# Tuning a minibinder against a cyanobacterial glutaredoxin

A histidine at the start of a helix, just after the first cysteine of a Cys-x-x-Cys motif, marked the binding site on this glutaredoxin family protein from Cyanophyceae. The site also took in a tyrosine-bearing loop, a loop rich in proline and arginine, and lysines on a later helix. The binder was a helical minibinder of 94 residues. All structures and binding effects here were computed, not measured.

Target sequence: MKQIIFYTKPGCHLCEGLAEKLAQVTQVEFQLEMRDITTNPQWFTRYQYEIPVLCLLENGQEKELPRFPPRMAVAKLEEKLAGYLA

Starting binder: SAFEELRAILIDFLEEVIDVFEEALEGGEKLSEKERKFLRRLWRLLVKADQAESEREVRRVKRQIRRAFRQLAGSVAENGLEAFALRLFKKKLQ

Predicted complex (target, then binder):
Amino acid sequence: MKQIIFYTKPGCHLCEGLAEKLAQVTQVEFQLEMRDITTNPQWFTRYQYEIPVLCLLENGQEKELPRFPPRMAVAKLEEKLAGYLA
Amino acid sequence: SAFEELRAILIDFLEEVIDVFEEALEGGEKLSEKERKFLRRLWRLLVKADQAESEREVRRVKRQIRRAFRQLAGSVAENGLEAFALRLFKKKLQ
Repeated sequence: MKQIIFYTKPGCHLCEGLAEKLAQVTQVEFQLEMRDITTNPQWFTRYQYEIPVLCLLENGQEKELPRFPPRMAVAKLEEKLAGYLA
Repeated sequence: SAFEELRAILIDFLEEVIDVFEEALEGGEKLSEKERKFLRRLWRLLVKADQAESEREVRRVKRQIRRAFRQLAGSVAENGLEAFALRLFKKKLQ
């Protein structure tokens, strides 16, 4: 099963919207690890102006996925996610 | 409040422009280096607008958006993604 890391922060509305869409995904199997960037200085420095960020975790290495436009419908997001995780 | 309304306007505008660029990429278009840098700048501005909690912060984001589009205007072809973005900017934020 593929592992996805979700870098987020309390009060990030873009992050909340993406999380809500990801919760509706049913056709692609993955595990989601939420990482609050305010709890780790390296994450905060790297991602504070970039969140939300999704990374595919494989063999201990993180690969950032392409961004999902905020207006993207769940069906389209699911299609792209299936492609990224293939 | 007035600043929350302005923030929503900026977010809506940025999302619309980003969506057009991202849909073009989905359709197989290749973005120039300039266009890629511009798109990345728009994403950072969207994140800043989303997190803005005061009138001062919202107006700062608006100024940064205006600066980004002024810099874009100097070399834009009549047709294309950049020209569309400039027309939308004039319509929505002038």

## Round 1

After mutation of glutamate 15 to valine and aspartate 50 to glutamine, the binder was predicted to bind far more loosely. Its Glu15, on helix 1, had formed a salt bridge with target Arg71. Its Asp50, on helix 2, had hydrogen-bonded to the backbone of target His13 and Leu14, where the start of a helix suits a negative charge. The variant could not be placed reliably, so its contacts were unknown.

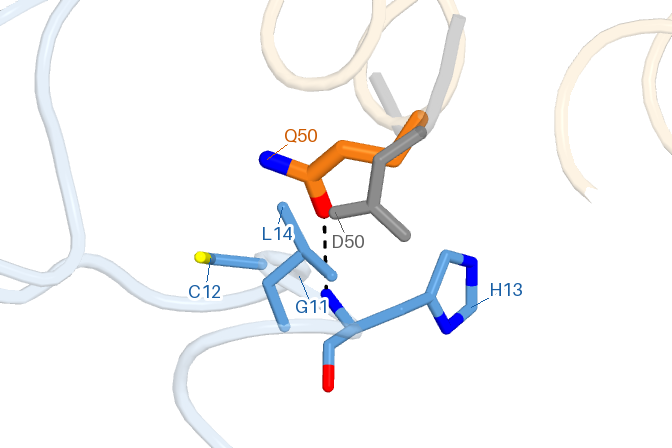
Aspartate 50 to glutamine near target Gly11, Cys12, His13 and Leu14, with the old side chain gray, the new one orange and target residues blue. The close-ups each come from a single predicted structure, whose polar contacts are dashed; the text follows the consensus of the predictions, so the two can differ.

## Round 2

Once aspartate 19 to glutamine and glutamine 51 to asparagine were introduced, the modelled interaction weakened. Binder position 19 stayed at the fringe of the target's proline-rich loop, while Asn51 gained a hydrogen bond to target Lys9. These contacts did not explain the decline.

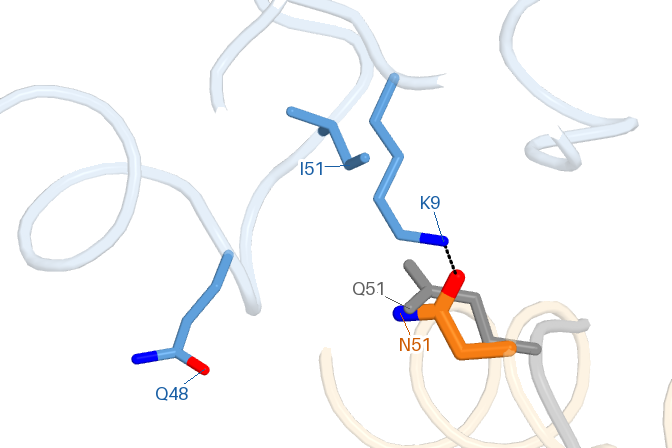
Glutamine 51 to asparagine, with target Lys9, Gln48 and Ile51.

## Round 3

The mutations were arginine 44 to tyrosine and aspartate 50 to serine. Predicted affinity worsened. Tyr44, on helix 2, still lay against target Tyr49 but lost arginine's salt bridge to target Glu50. Ser50 replaced aspartate's hydrogen bonds with a backbone-to-backbone bond to target His13. Losing the charged groups probably outweighed the new contacts made by binder Ile18 and Gln51.

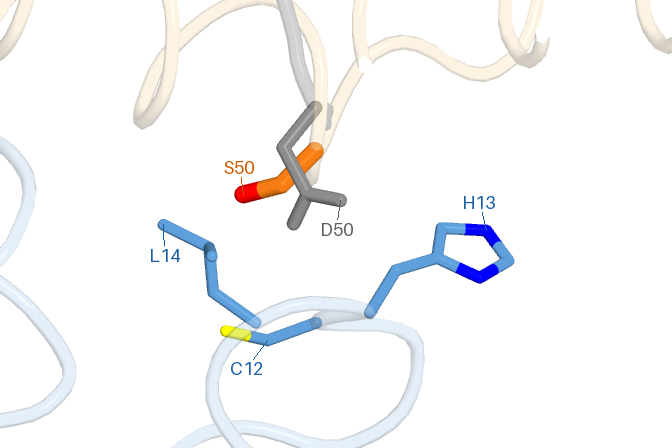
Aspartate 50 to serine, with target Cys12, His13 and Leu14.

## Round 4

The variant carrying glutamate 16 to phenylalanine and arginine 44 to serine was computed to bind less strongly than the best design so far. Binder position 16 only grazed target Arg71 in either form. The likelier cause was the short Ser44, which lost the bridge to target Glu50 and hardly reached Tyr49.

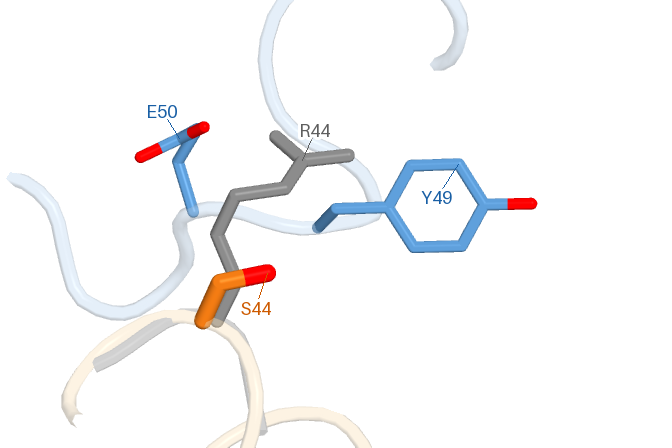
Arginine 44 to serine, with target Tyr49 and Glu50.

## Round 5

Taking on glutamate 15 to tryptophan and tryptophan 43 to isoleucine brought about no clear change in expected binding. The binder's Trp43 had covered the target loop from Arg67 to Pro70, whereas Ile43 reached only Arg67. The new Trp15 covered that stretch and target Leu14, though salt bridges to target Arg71 and Lys76 were lost. An aromatic ring from the other helix apparently compensated, but the mutations were not kept.

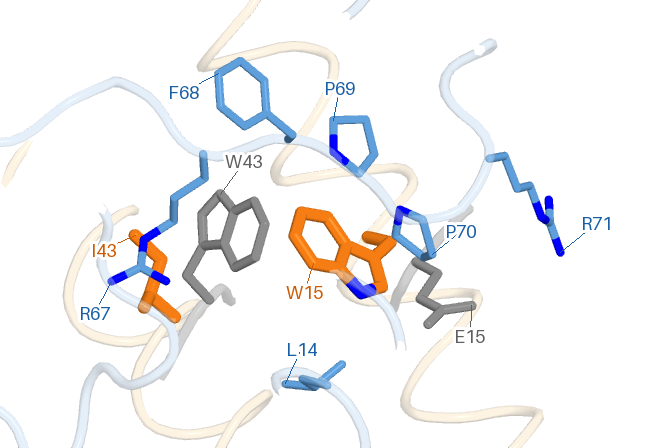
Glutamate 15 to tryptophan and tryptophan 43 to isoleucine, with target Leu14 and Arg67 through Arg71.

## Round 6

After glutamate 16 to tryptophan and glutamate 26 to isoleucine, the binder was predicted to bind about as before. Its Trp16 stayed peripheral. Further along helix 1, Ile26 exchanged salt bridges to target Lys76 and Lys80 for packing against Pro69 and Lys80, seemingly an even trade. The starting design remained in place.

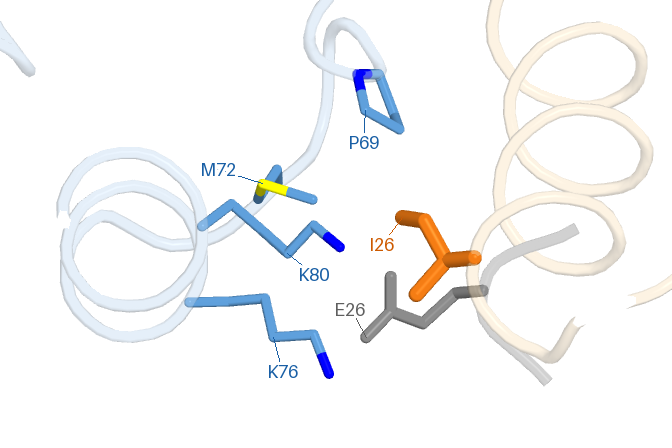
Glutamate 26 to isoleucine, with target Pro69, Met72, Lys76 and Lys80.

## Round 7

Once aspartate 19 to asparagine and glutamate 26 to lysine were introduced, the computed interaction weakened. Binder Asn19 made no lasting contact, while Lys26 put a positive charge beside target Lys76. Since an uncharged residue had been tolerated at position 26, repulsion was a plausible cause.

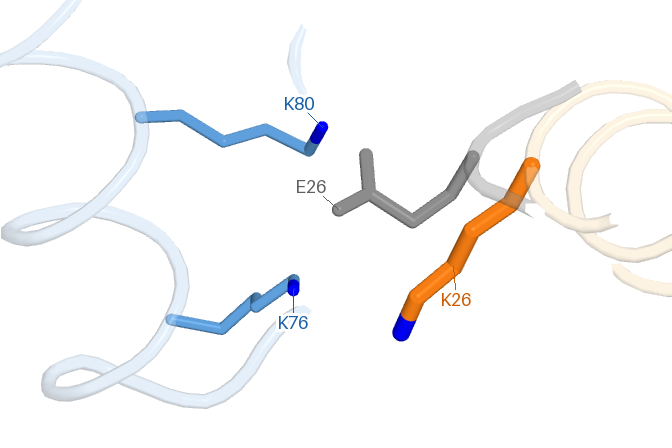
Glutamate 26 to lysine, with target Lys76 and Lys80.

## Round 8

This round paired glutamate 16 to glutamine with arginine 44 to isoleucine. Modelled affinity fell. Binder Gln16 remained marginal, and Ile44 only brushed target Tyr49, with no charge to offer Glu50. Binder Asp12 also lost its backbone hydrogen bond to target Arg71. A branched hydrophobic residue seemed a poor substitute for arginine's reach and charge.

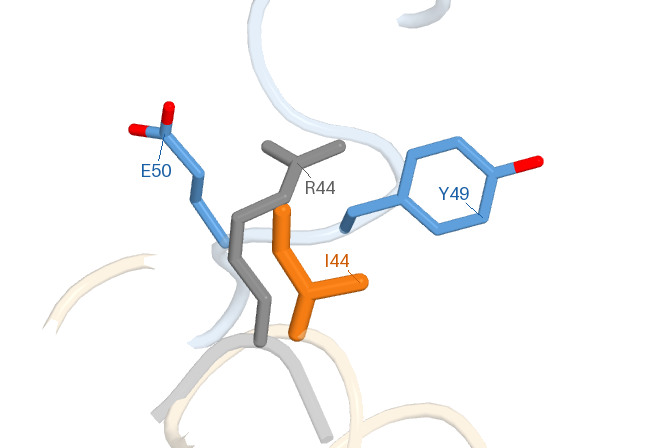
Arginine 44 to isoleucine, with target Tyr49 and Glu50.

## Round 9

The variant with arginine 44 to methionine and aspartate 50 to histidine was predicted to bind far less strongly than the best design so far. No dependable bound arrangement emerged. Removing the charges that had faced target Glu50 and the His13 helix may have left binder helix 2 unanchored.

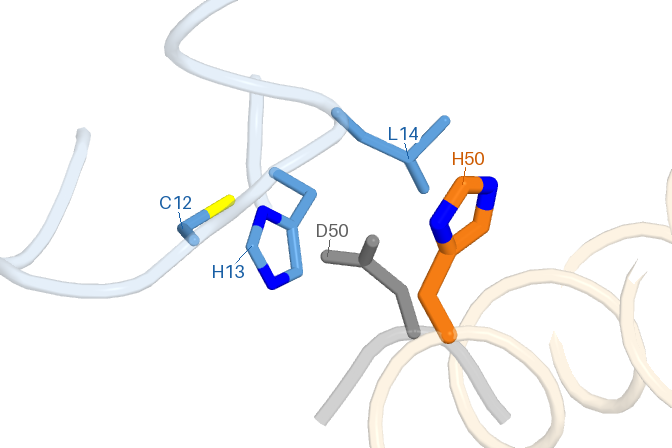
Aspartate 50 to histidine, with target Cys12, His13 and Leu14.

## Round 10

When the binder took on aspartate 19 to alanine and arginine 56 to alanine, the result was an improvement in predicted binding. Its Asp19 had only skimmed target Pro69 and Arg71, and its Arg56, on helix 3, had made no steady contact. Neither alanine engaged the target, although binder Leu46 gained packing against target Pro70, so the benefit may have been indirect. Both mutations were carried forward.

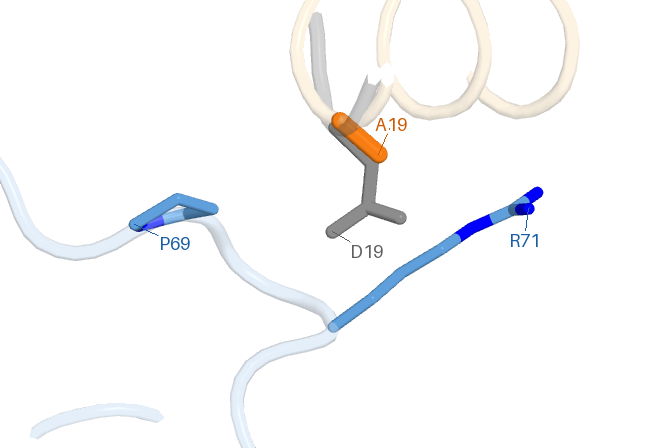
Aspartate 19 to alanine, with target Pro69 and Arg71.

## Round 11

After glutamate 22 to tyrosine and aspartate 50 to valine, the binder was expected to bind far more loosely. Its Tyr22 kept contact with target Pro69 and added Arg67. Val50 still rested against target His13 and Leu14 but made no hydrogen bonds there, and binder Trp43 and Leu46 lost some packing on the proline-rich loop. This suggested that nonpolar contact could not replace the carboxylate at position 50.

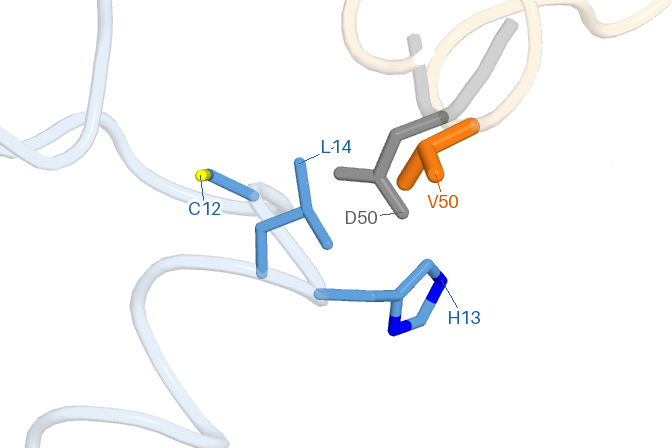
Aspartate 50 to valine, with target Cys12, His13 and Leu14.

## Round 12

Once glutamate 26 to aspartate and lysine 48 to methionine were introduced, the modelled interaction strengthened. In the best design so far, binder Glu26 had bridged to target Lys76 and Lys80 but also sat near target Glu79. The shorter Asp26 kept the bridges without that like-charge approach, a possible source of the gain. Binder Met48 touched target Tyr49 more lightly than lysine had. Both mutations were kept.

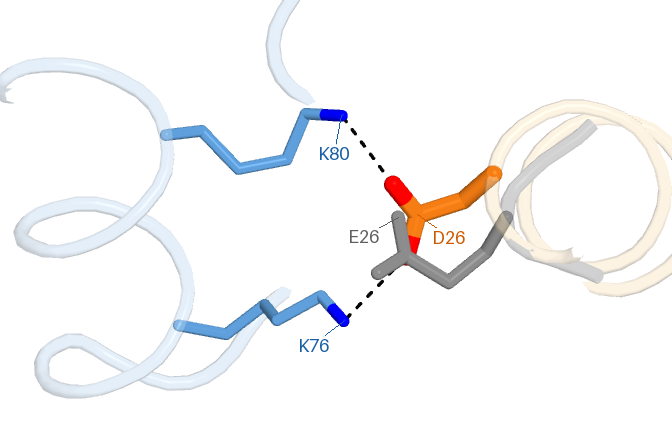
Glutamate 26 to aspartate, with target Lys76 and Lys80.

## Round 13

The mutations were glutamate 22 to serine and glutamine 51 to alanine. Predicted affinity improved. Binder Ser22 still met target Pro69, while Ala51 gave up a hydrogen bond to target Lys9. Binder Ile18 and Ala19 now lay against target Pro69 and Arg71 respectively, and Trp43 hydrogen-bonded to the backbone of target Glu50. Smaller side chains may have let the helices settle better, although Asp26 lost its bridge to target Lys76 and Trp43 its packing on target Pro69. Both mutations were carried forward.

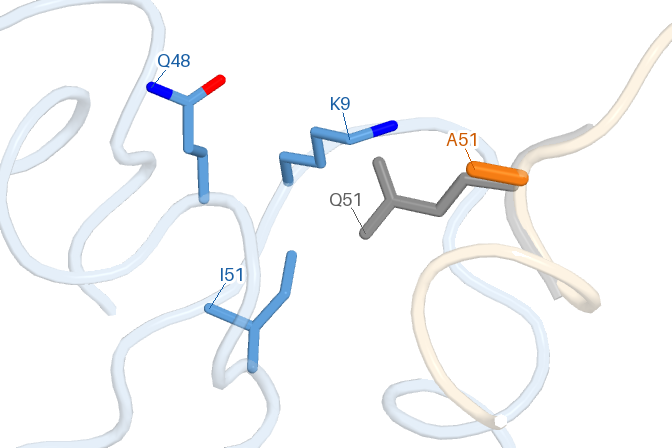
Glutamine 51 to alanine, with target Lys9, Gln48 and Ile51.

## Round 14

The variant with tryptophan 43 to histidine and leucine 46 to tyrosine was computed to bind far less strongly than the best design so far. Binder His43 hydrogen-bonded to target Glu50 and Arg67 but no longer covered Phe68 and Pro70. Tyr46 met target Leu14 and Pro70 as leucine had, yet binder Ile18, Ala19 and Val47 lost contacts. Either the smaller ring at 43 or crowding at 46 could have contributed.

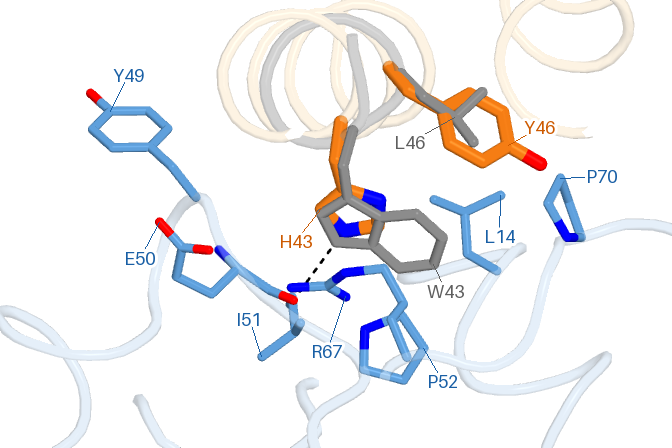
Tryptophan 43 to histidine and leucine 46 to tyrosine, with target Leu14, Tyr49 through Pro52, Arg67 and Pro70.

## Round 15

Taking on glutamate 16 to aspartate and phenylalanine 21 to methionine reduced predicted binding. Binder Asp16 gained a salt bridge to target Arg71, but Ala19 lost its packing on that arginine. Binder position 21 had no steady target contact in either form, so any effect there probably came through the binder's own fold.

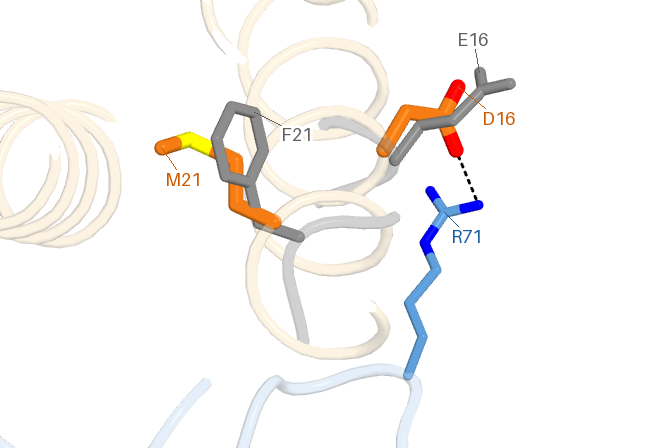
Glutamate 16 to aspartate and phenylalanine 21 to methionine, with target Arg71.

## Round 16

After glutamate 16 to aspartate and glycine 74 to alanine, the binder was predicted to bind more loosely. Its position 74, on helix 3, lay off the interface. Target Arg71 again gained a bridge to binder Asp16 and lost its packing with Ala19. The repetition hinted at a poor exchange, though Asp16 was not tested alone.

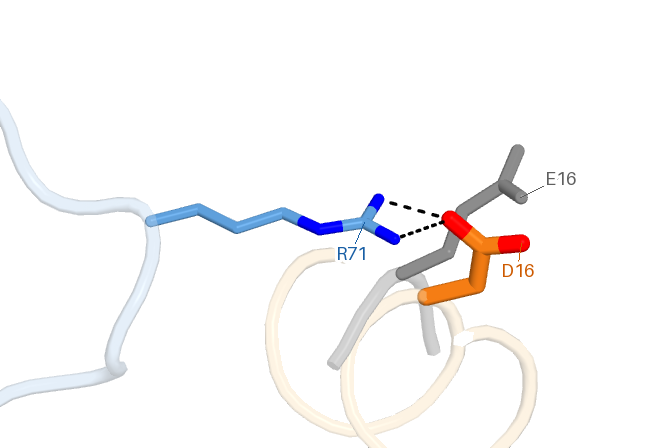
Glutamate 16 to aspartate, with target Arg71.

## Round 17

Once aspartate 26 to serine and leucine 46 to phenylalanine were introduced, the modelled interaction weakened sharply. Binder Ser26 reduced the salt bridge with target Lys80 to a hydrogen bond. Phe46 still touched target Leu14 and Pro70, but binder Ile18, Ala19 and Trp43 lost packing along the proline-rich loop. As with tyrosine, a ring at 46 may have wedged the surfaces apart.

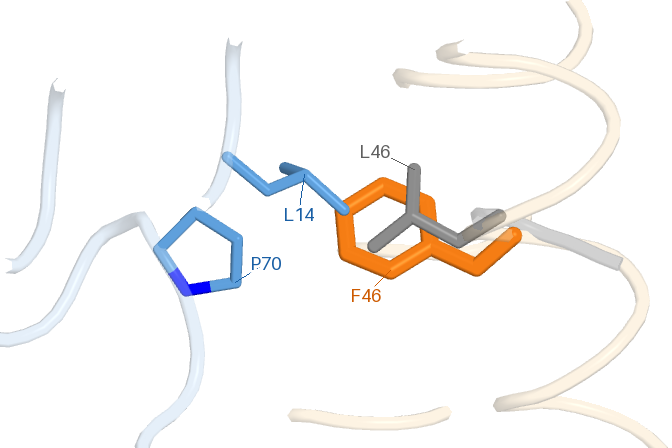
Leucine 46 to phenylalanine, with target Leu14 and Pro70.

## Round 18

This round combined glutamate 16 to aspartate with leucine 46 to asparagine. Computed affinity worsened. Binder Asp16 again bridged to target Arg71 while Ala19 lost contact. The polar Asn46 scarcely met target Leu14 and Pro70, probably leaving that nonpolar patch poorly covered.

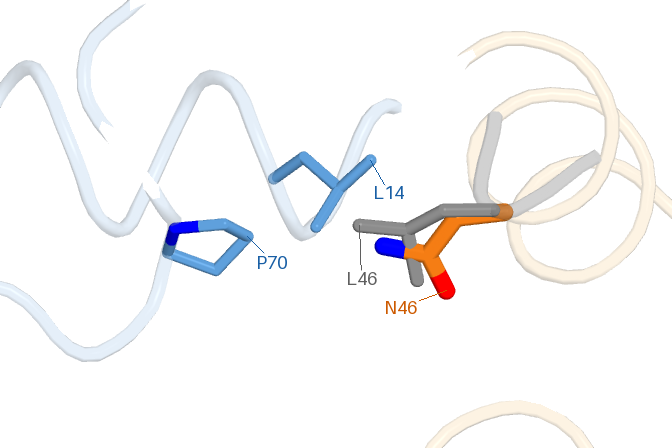
Leucine 46 to asparagine, with target Leu14 and Pro70.

## The final design

The best design came from round 13 and was predicted to bind far better than the start, with a confidently modelled interface. It carried aspartate 19 to alanine, glutamate 22 to serine, glutamate 26 to aspartate, lysine 48 to methionine, glutamine 51 to alanine and arginine 56 to alanine.

Final binder: SAFEELRAILIDFLEEVIAVFSEALDGGEKLSEKERKFLRRLWRLLVMADAAESEAEVRRVKRQIRRAFRQLAGSVAENGLEAFALRLFKKKLQ

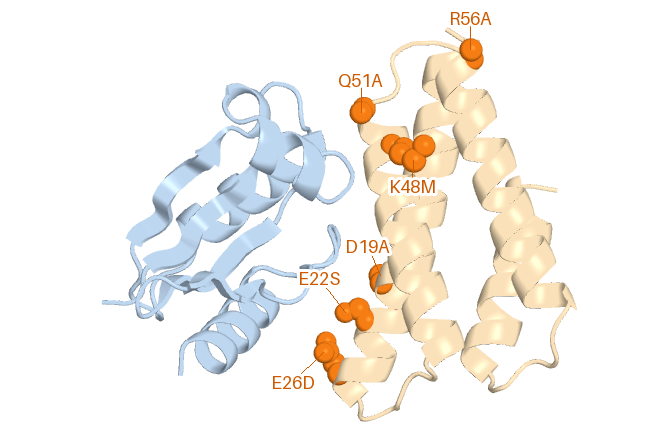
The whole final complex, with the target pale blue, the binder pale orange and side chains that differ from the start as orange spheres.

## What the target wanted

Because mutations came in pairs, preferences at single positions were inferences. On binder helix 2, the predictions favored aspartate at 50 to cap the target helix at His13 and Leu14, and arginine at 44 to span target Tyr49 and Glu50, with Val47 and Met48 packing alongside. They also favored leucine at 46 against target Leu14 and Pro70, and a large aromatic over the proline-rich loop, supplied here by binder Trp43.

On helix 1, the favored design kept Asp12 and Glu15 paired with target Arg71 and a short acid at 26 facing target Lys80. Small residues suited binder positions 19 and 22, as well as 51 on helix 2.

The predictions argued against replacing binder Asp50 or Arg44, and against an aromatic or polar residue at 46, a positive charge at 26 or aspartate at 16. An added salt bridge or hydrogen bond did not ensure better predicted binding, particularly when nearby packing was lost.